# Mutating a minibinder against pyridoxamine 5'-phosphate oxidase

The target was a Microbacteriaceae pyridoxamine 5'-phosphate oxidase, possibly a single domain of the full protein.

Target sequence: MRHGWITTLRRDGSPRTSRVWFVESGGGIWLATAEANRKVADIRRDARSTFAIEGCHGAQAMTASIEPIDSELGVLASFKRDYDGWDAADSAVDGPRVLIRLTPASHVSL

Starting binder, 77 residues: NIIKELKKKNEEFISLFQKFDPDDPDAQKFFGINALVQMFLAAVNGGNIDPKEIEKQAKKLIKKLKEMKKEIKKELQ

Folding the sequences together gives this model.
Amino acid sequence: MRHGWITTLRRDGSPRTSRVWFVESGGGIWLATAEANRKVADIRRDARSTFAIEGCHGAQAMTASIEPIDSELGVLASFKRDYDGWDAADSAVDGPRVLIRLTPASHVSL
Amino acid sequence: NIIKELKKKNEEFISLFQKFDPDDPDAQKFFGINALVQMFLAAVNGGNIDPKEIEKQAKKLIKKLKEMKKEIKKELQ
């Protein structure tokens, strides 16, 4: 099991940082979380984010988007594979879930 | 230049933070500064920040990094 750190922006621009499970797929990073989680509201308001894989380098700037929990069945399969059969789509404990997709932010190299 | 200094200070901070216990309730605070620096650098590289603000905001972030570096060293002892 691996953890990463996602940072999203509150309304006042201050950072909200959470330690999360994640999978890598299709050149992006994916999380599964309750739709009611505050980071989901942050992302819907402002797609700017960062992600850092724990034990690796620091944060990398990302663009975040909210996707339906069933929009990527390969991602759900990866969560089951990598996290002891965890059903990321399960809603029994904390209600409906969504996927968060993180892709590297666009930038111009100097 | 100020962006080069900011990058250097951020790298020094990350080096210390990697030694910090990720389960410590203060870990979020220390990581949040690294995240802000990276968002700022991305905005600079993408031309999404007023050039008049670049030096001002970079200096502010360098100051925060120095303050957090002292705090994290104190907790690592």
């Amino acid at each position: 099991m691996r953890h990463g750190w996602i940072t999203t922006l509150r309304r006042d621009g201050s950072p909200r940082t959470s330690r999360v499970w994640f999978v890598e797929s299709g050149g992006g990073i994916w999380l599964a979380t309750a739709e009611a989680n505050r980071k989901v509201a942050d992302i819907r308001r402002d797609a700017r984010s960062t992600f850092a894989i724990e034990g690796c380098h620091g944060a990398q700037a990302m663009t975040a988007s909210i996707e339906p929990i069933d929009s990527e069945l390969g991602v759900l399969a990866s969560f089951k594979r990598d996290y002891d059969g965890w059903d990321a789509a399960d809603s029994a404990v904390d209600g409906p879930r969504v996927l968060i997709r993180l892709t590297p932010a666009s930038h111009v190299s100097l | 230049n100020i962006i080069k200094e900011l990058k250097k200070k951020n790298e020094e901070f990350i080096s210390l933070f990697q030694k910090f216990d990720p389960d410590d309730p203060d870990a979020q605070k220390f990581f949040g500064i690294n995240a802000l620096v990276q968002m700022f650098l991305a905005a600079v590289n993408g031309g999404n920040i007023d050039p008049k603000e670049i030096e001002k905001q970079a200096k502010k972030l360098i100051k925060k990094l120095k303050e957090m570096k002292k705090e994290i060293k104190k907790e690592l002892q």

The site on the target combined a strand surface, including W5, T7, L9, P15, T17, R19, R48, S49, T50 and A52, with the loops E54–A59 and S106–L110. The binder laid helix 2 across the strands, while helix 1 and the connecting loop approached the target's E54–A59 loop.

None of these binders was made or assayed, so all structures and binding effects are computed predictions. Each variant was built from, and compared with, the best design so far, called the working design.

## Q28E

Binder Q28, in helix 2, only grazed target W5 and T17. With Q28E, the binder was predicted to bind about as strongly as the starting design. Glutamate rested more fully against both residues, but binder Q18 lost its hydrogen bond to the target C56 backbone. The gain and loss may have cancelled, and the mutation was not kept.

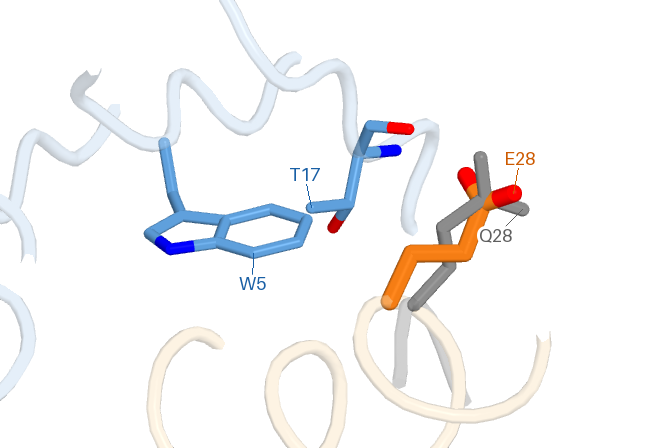
Q28E beside target W5 and T17, with the old side chain in gray, the new one in orange and target residues in blue. These views use one predicted model apiece and draw its polar contacts as dashes; the text follows the consensus of the predictions, so the two can differ.

## A27L

Binder A27, in helix 2, lay against target W5. In the model, A27L left complex formation essentially unaffected. Leucine met the same tryptophan and found no other partner, while the binder lost the Q18 hydrogen bond to target C56 and the F31 contact with target A59. The extra bulk seemed to offer little, and alanine stayed.

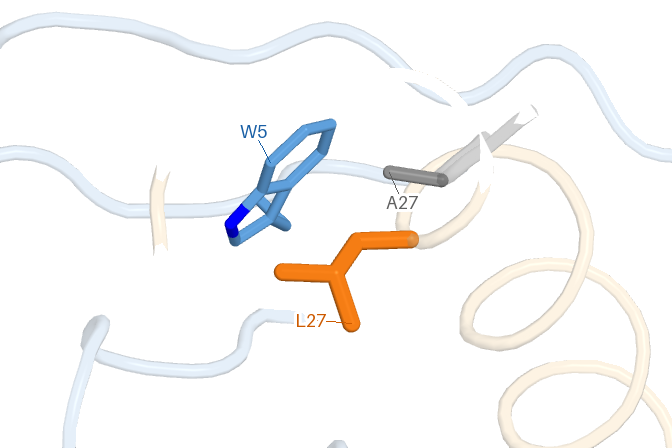
A27L beside target W5.

## F31W

F31W enlarged the helix 2 aromatic residue that touched target W5, T17, A52 and A59. The modelled grip stayed about as it was. Tryptophan retained target W5 and A52 but traded T17 and A59 for G58, and binder P22 lost contact with target E54. The patch apparently accepted a larger ring without rewarding it, so phenylalanine remained.

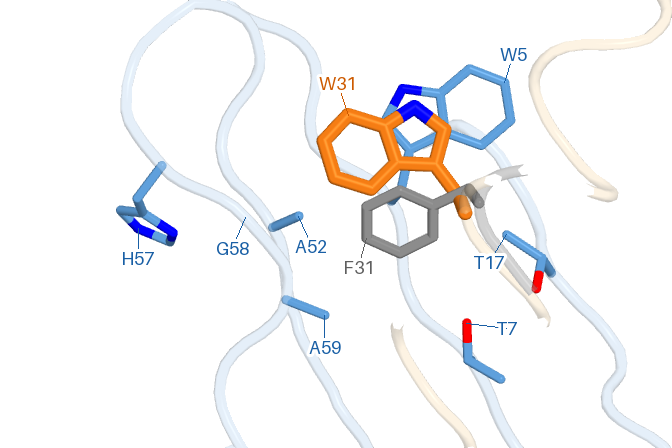
F31W among target W5, T17, A52, G58 and A59.

## F31L/A35D

This variant changed two helix 2 residues: F31, which covered target W5, T17, A52 and A59, and A35, which sat against target T7 and T50. With F31L/A35D in the sequence, predicted affinity was lower. No reliable binding arrangement emerged, so new contacts could not be read. Burying a charge at position 35 or removing the aromatic ring could each have been costly. Both mutations were dropped.

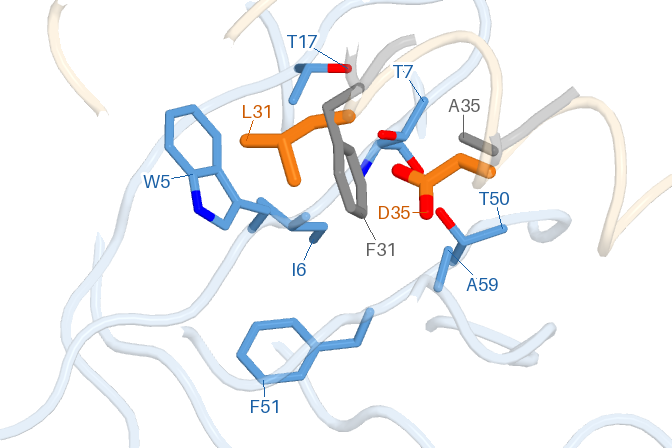
F31L/A35D laid onto the working design's pose, near target W5, T7, T17, T50 and A59.

## I14V

I14V shortened a helix 1 side chain that rested on target G58. The variant was computed to bind about as well as the working design. Valine only brushed that glycine, and binder F31 lost target A59, suggesting that neither contact contributed much. Isoleucine was retained.

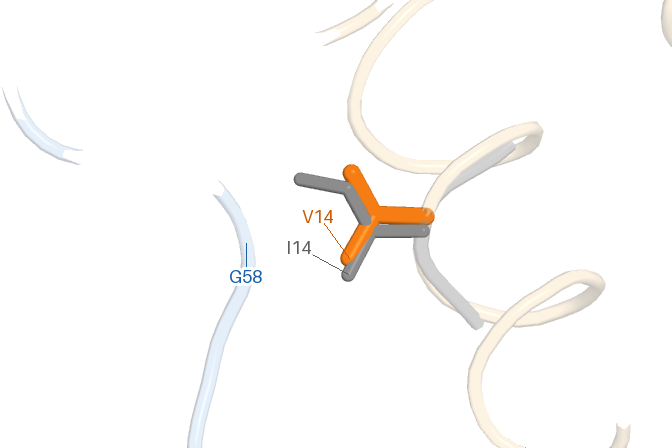
I14V beside target G58.

## P22A/A35L

Binder P22, in the loop, touched target E54, and A35 in helix 2 faced target T7 and T50. P22A/A35L was predicted to disfavor complex formation. The binder could not be placed on the target with confidence. Leucine may have been too large for the space under helix 2, although losing proline could also have loosened the loop. The pair was discarded.

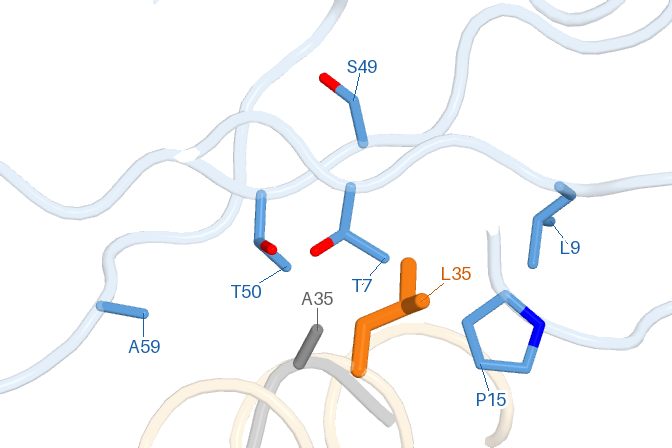
A35L among target T7, L9, P15 and T50.

## G32S

G32S added a small polar side chain to helix 2, where glycine had scarcely reached target P15 and T17. The predicted grip tightened. Serine formed a hydrogen bond to target T17, although binder F31 lost its contact with target A59. A short hydroxyl group probably suited the nearby threonine, and replacing glycine may also have steadied the helix. G32S entered the working design.

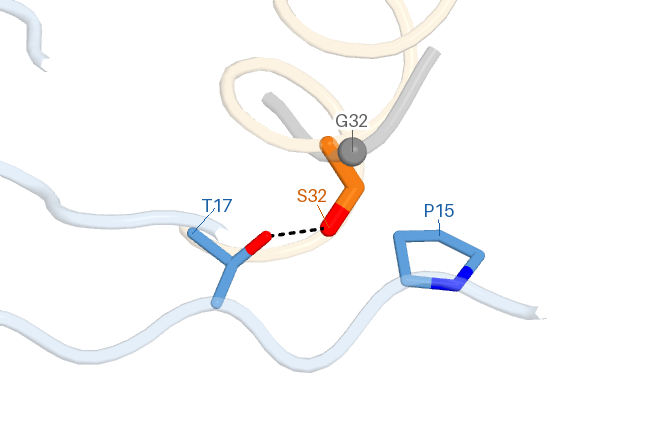
G32S beside target P15 and T17.

## Q38M/A43D

In helix 2, binder Q38 lay against target A59, while A43 had no consistent partner. Once Q38M/A43D was in place, computed affinity was higher. Methionine kept the contact with target A59, and aspartate formed a salt bridge with target R48; binder N34 lost its packing against target A59. The charge pair and the better nonpolar match to alanine were both plausible contributors, but their effects were not separated. Both mutations were carried forward.

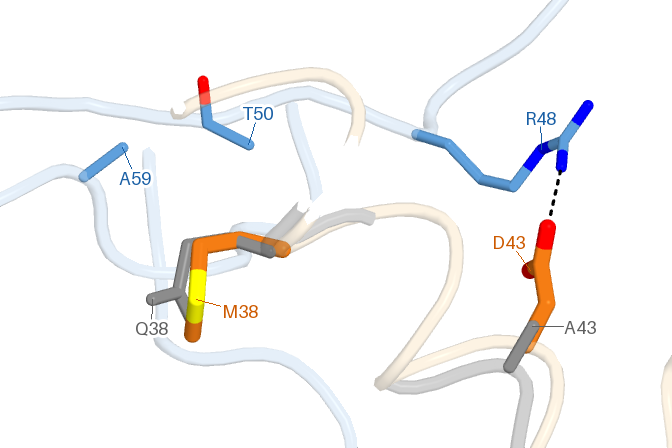
Q38M/A43D with target R48, T50 and A59.

## Q18M/A42M

Binder Q18, in helix 1, now only skimmed target C56, H57 and G58, and A42 in helix 2 lightly touched target A61, S106 and V108. The Q18M/A42M variant was expected to bind about as strongly as the working design.

Binder M18 settled against target G55, C56 and H57, and binder M42 against target A61. However, binder I14 lost target G58, and target T17 lost both its contact with binder Q28 and its hydrogen bond to binder S32. These losses may have offset the new packing, and the pair was not adopted.

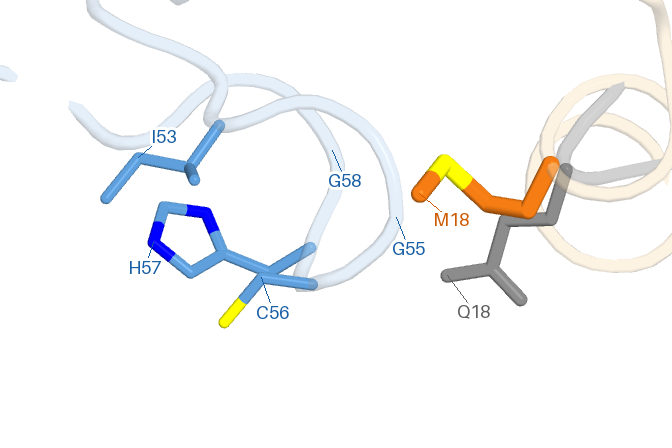
Q18M beside target G55, C56, H57 and G58.

## M39I

Binder M39, in helix 2, touched target T7, L9, S49 and T50. According to the prediction, M39I favored complex formation. Isoleucine kept target L9, S49 and T50 and exchanged T7 for R48, while binder N45 lost a contact with target V108. The branched, less flexible side chain may have fitted this strand surface at a smaller cost in lost motion. M39I joined the working design.

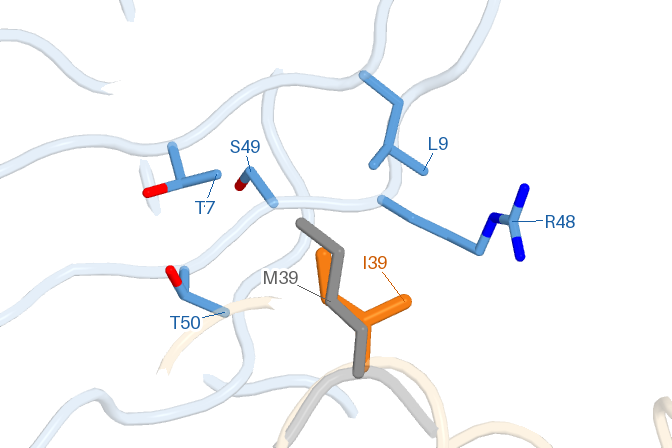
M39I among target T7, L9, R48, S49 and T50.

## L36F

L36F put an aromatic ring where a helix 2 leucine had rested on target P15. The modelled grip loosened greatly. Phenylalanine touched target L9 as well as P15, and binder F31 gained contacts with target T17 and A59, so the contacts did not explain the result. The rigid ring may have been awkward to accommodate. Leucine stayed.

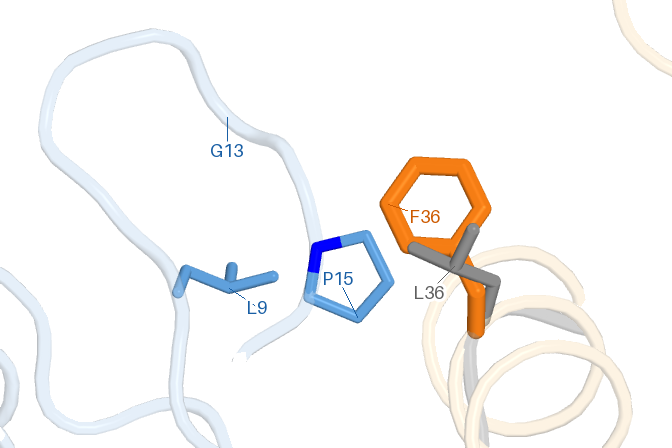
L36F near target L9, G13 and P15.

## Q18M/Q28E

In the current working design, binder Q18 hydrogen-bonded to the target C56 backbone. Binder Q28 lay against target W5 and T17 and hydrogen-bonded to the latter's backbone. With Q18M/Q28E in the sequence, predicted affinity rose.

Methionine spread across target G55, C56 and H57, while glutamate kept only the packing against target T17. Both hydrogen bonds disappeared, as did the contact between binder I14 and target G58. Broader packing on the loop may have outweighed these losses. Yet Q28E alone and Q18M with A42M had made little difference earlier, so the benefit may have depended on the pairing or on the intervening mutations. Both were kept.

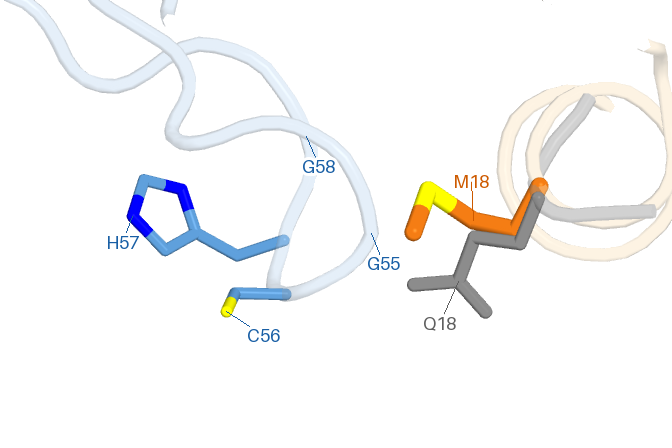
Q18M alongside target G55, C56, H57 and G58.

## P22S/A42Y

Binder P22 contacted target E54 from the loop, and A42 in helix 2 just reached target A61 and S106. The P22S/A42Y variant was predicted to bind far more weakly than the working design.

Serine kept target E54 and added a hydrogen bond to target R19. Tyrosine met target A61, A105, S106 and H107 and hydrogen-bonded to the S106 backbone, while binder I39 lost target R48. These mostly richer contacts did not account for the drop. A more mobile loop or a helix displaced by tyrosine might have contributed. Neither mutation was retained.

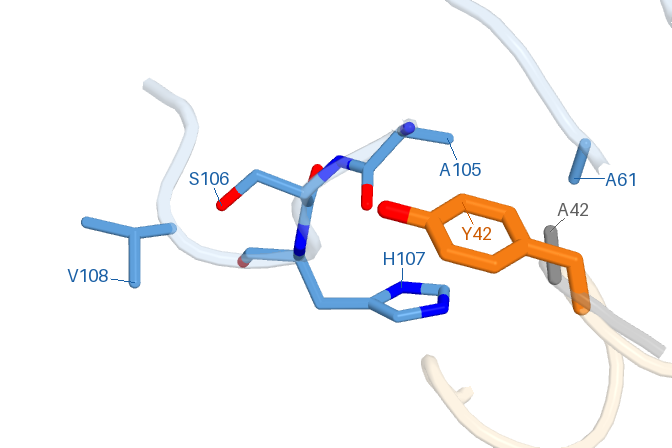
A42Y near target A61, A105, S106, H107 and V108.

## K7H/N34K

Binder K7, in helix 1, had marginal contact with target S109, and N34 in helix 2 hydrogen-bonded to the target A59 backbone. K7H/N34K strongly disfavored complex formation in the model.

Histidine had no lasting partner, and the new lysine lay against target G58 and A59 without the hydrogen bond. Binder F17 and F20 gained backbone hydrogen bonds to target H57, while binder P22 and A27 lost target E54 and W5, respectively. This suggested that the binder had shifted, perhaps because asparagine no longer anchored it, though K7H could not be excluded as a cause. The pair was dropped.

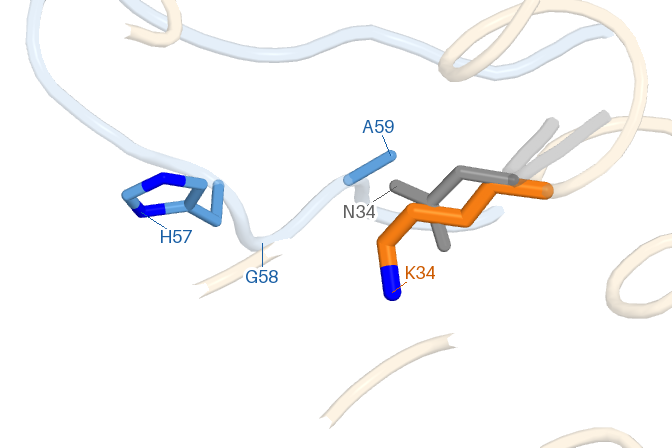
N34K beside target H57, G58 and A59.

## E11V/M18T

E11V/M18T altered helix 1 at E11, which had no regular target contact, and M18, which covered target G55, C56 and H57. The predicted grip became much looser, and the model gave no dependable placement for the binder. Threonine was probably too short to replace methionine along the loop, and two new β-branched residues may also have destabilized the helix. The working design was unchanged.

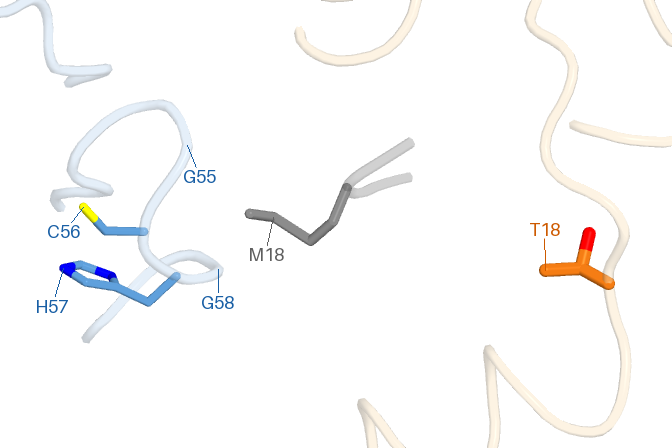
M18T laid onto the working design's pose, beside target G55, C56, H57 and G58.

## P22V/F31Y

Binder P22 touched target E54, and binder F31 now rested on target W5 and A52. With P22V/F31Y in place, computed affinity was about the same. Both new residues kept those partners, although binder D23 lost its salt bridge with target R19. Valine and tyrosine probably preserved enough of the original nonpolar and aromatic character to substitute. They were not carried forward.

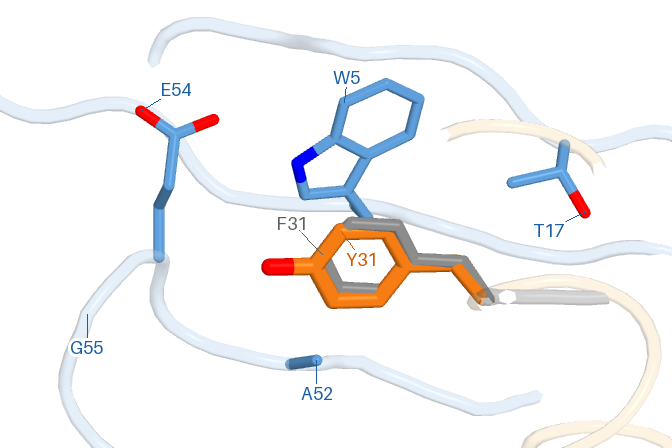
F31Y among target W5, T17, A52, E54 and G55.

## E28Q/A35V

In helix 2, binder E28 lay against target T17, and A35 against target T7 and T50. The E28Q/A35V variant was expected to bind much more weakly than the working design, and its position on the target was too uncertain to assign contacts. Because glutamine had occupied position 28 in earlier working designs, valine was the likelier cause, perhaps holding the helix away from the strands. Both mutations were discarded.

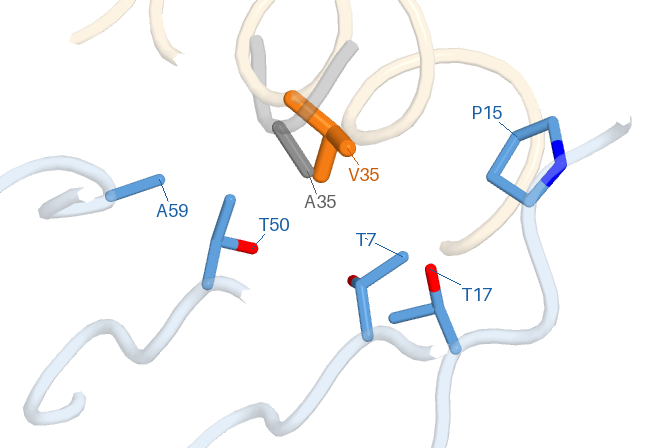
A35V laid onto the working design's pose, near target T7, P15, T17, T50 and A59.

## M38F

Binder M38, in helix 2, contacted target A59 and L110. M38F was predicted to disfavor complex formation severely. Phenylalanine kept target A59 but met V108 instead of L110, and binder F17 gained target G58. A flexible methionine may have fitted between the two target loops in a way that a flat ring could not. Methionine was retained.

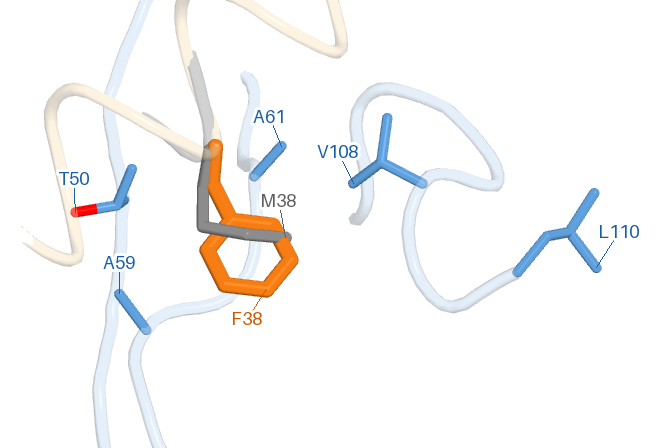
M38F among target T50, A59, A61, V108 and L110.

## Q18M/Q28E/G32S/Q38M/M39I/A43D

The best design overall carried these six mutations. It was predicted to bind far better than the starting design, with a confidently modelled interface.

Final sequence: NIIKELKKKNEEFISLFMKFDPDDPDAEKFFSINALVMIFLADVNGGNIDPKEIEKQAKKLIKKLKEMKKEIKKELQ

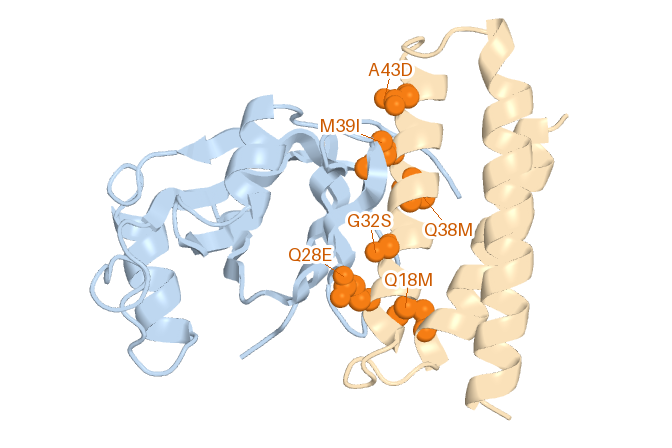
The whole final complex, with the target in pale blue, the binder in pale orange and the side chains that differ from the start as orange spheres.

The predictions favored a helix lying close against the target's strands. The individually supported gains were serine at binder position 32, hydrogen-bonded to target T17, and isoleucine at 39, against target L9 and R48–T50. Other gains came in pairs. Methionine at binder position 38, against target A59 and L110, was favored together with aspartate at 43, opposite target R48. Methionine at binder position 18, along target G55–H57, was favored together with glutamate at 28, beside target T17.

Binder position 31 accepted each aromatic side chain tried over target W5 and A52. The predictions also favored keeping alanine at binder position 35 and the backbone-binding asparagine at 34, though these were only ever changed alongside another residue.

The clearest changes to avoid were phenylalanine at binder position 36 or 38. Paired variants also argued against anything larger than alanine at 35, and against P22S/A42Y, K7H/N34K and E11V/M18T. In these predictions, the target favored side chains matched to the available space and to nearby polar partners, and extra contacts alone did not make a better binder.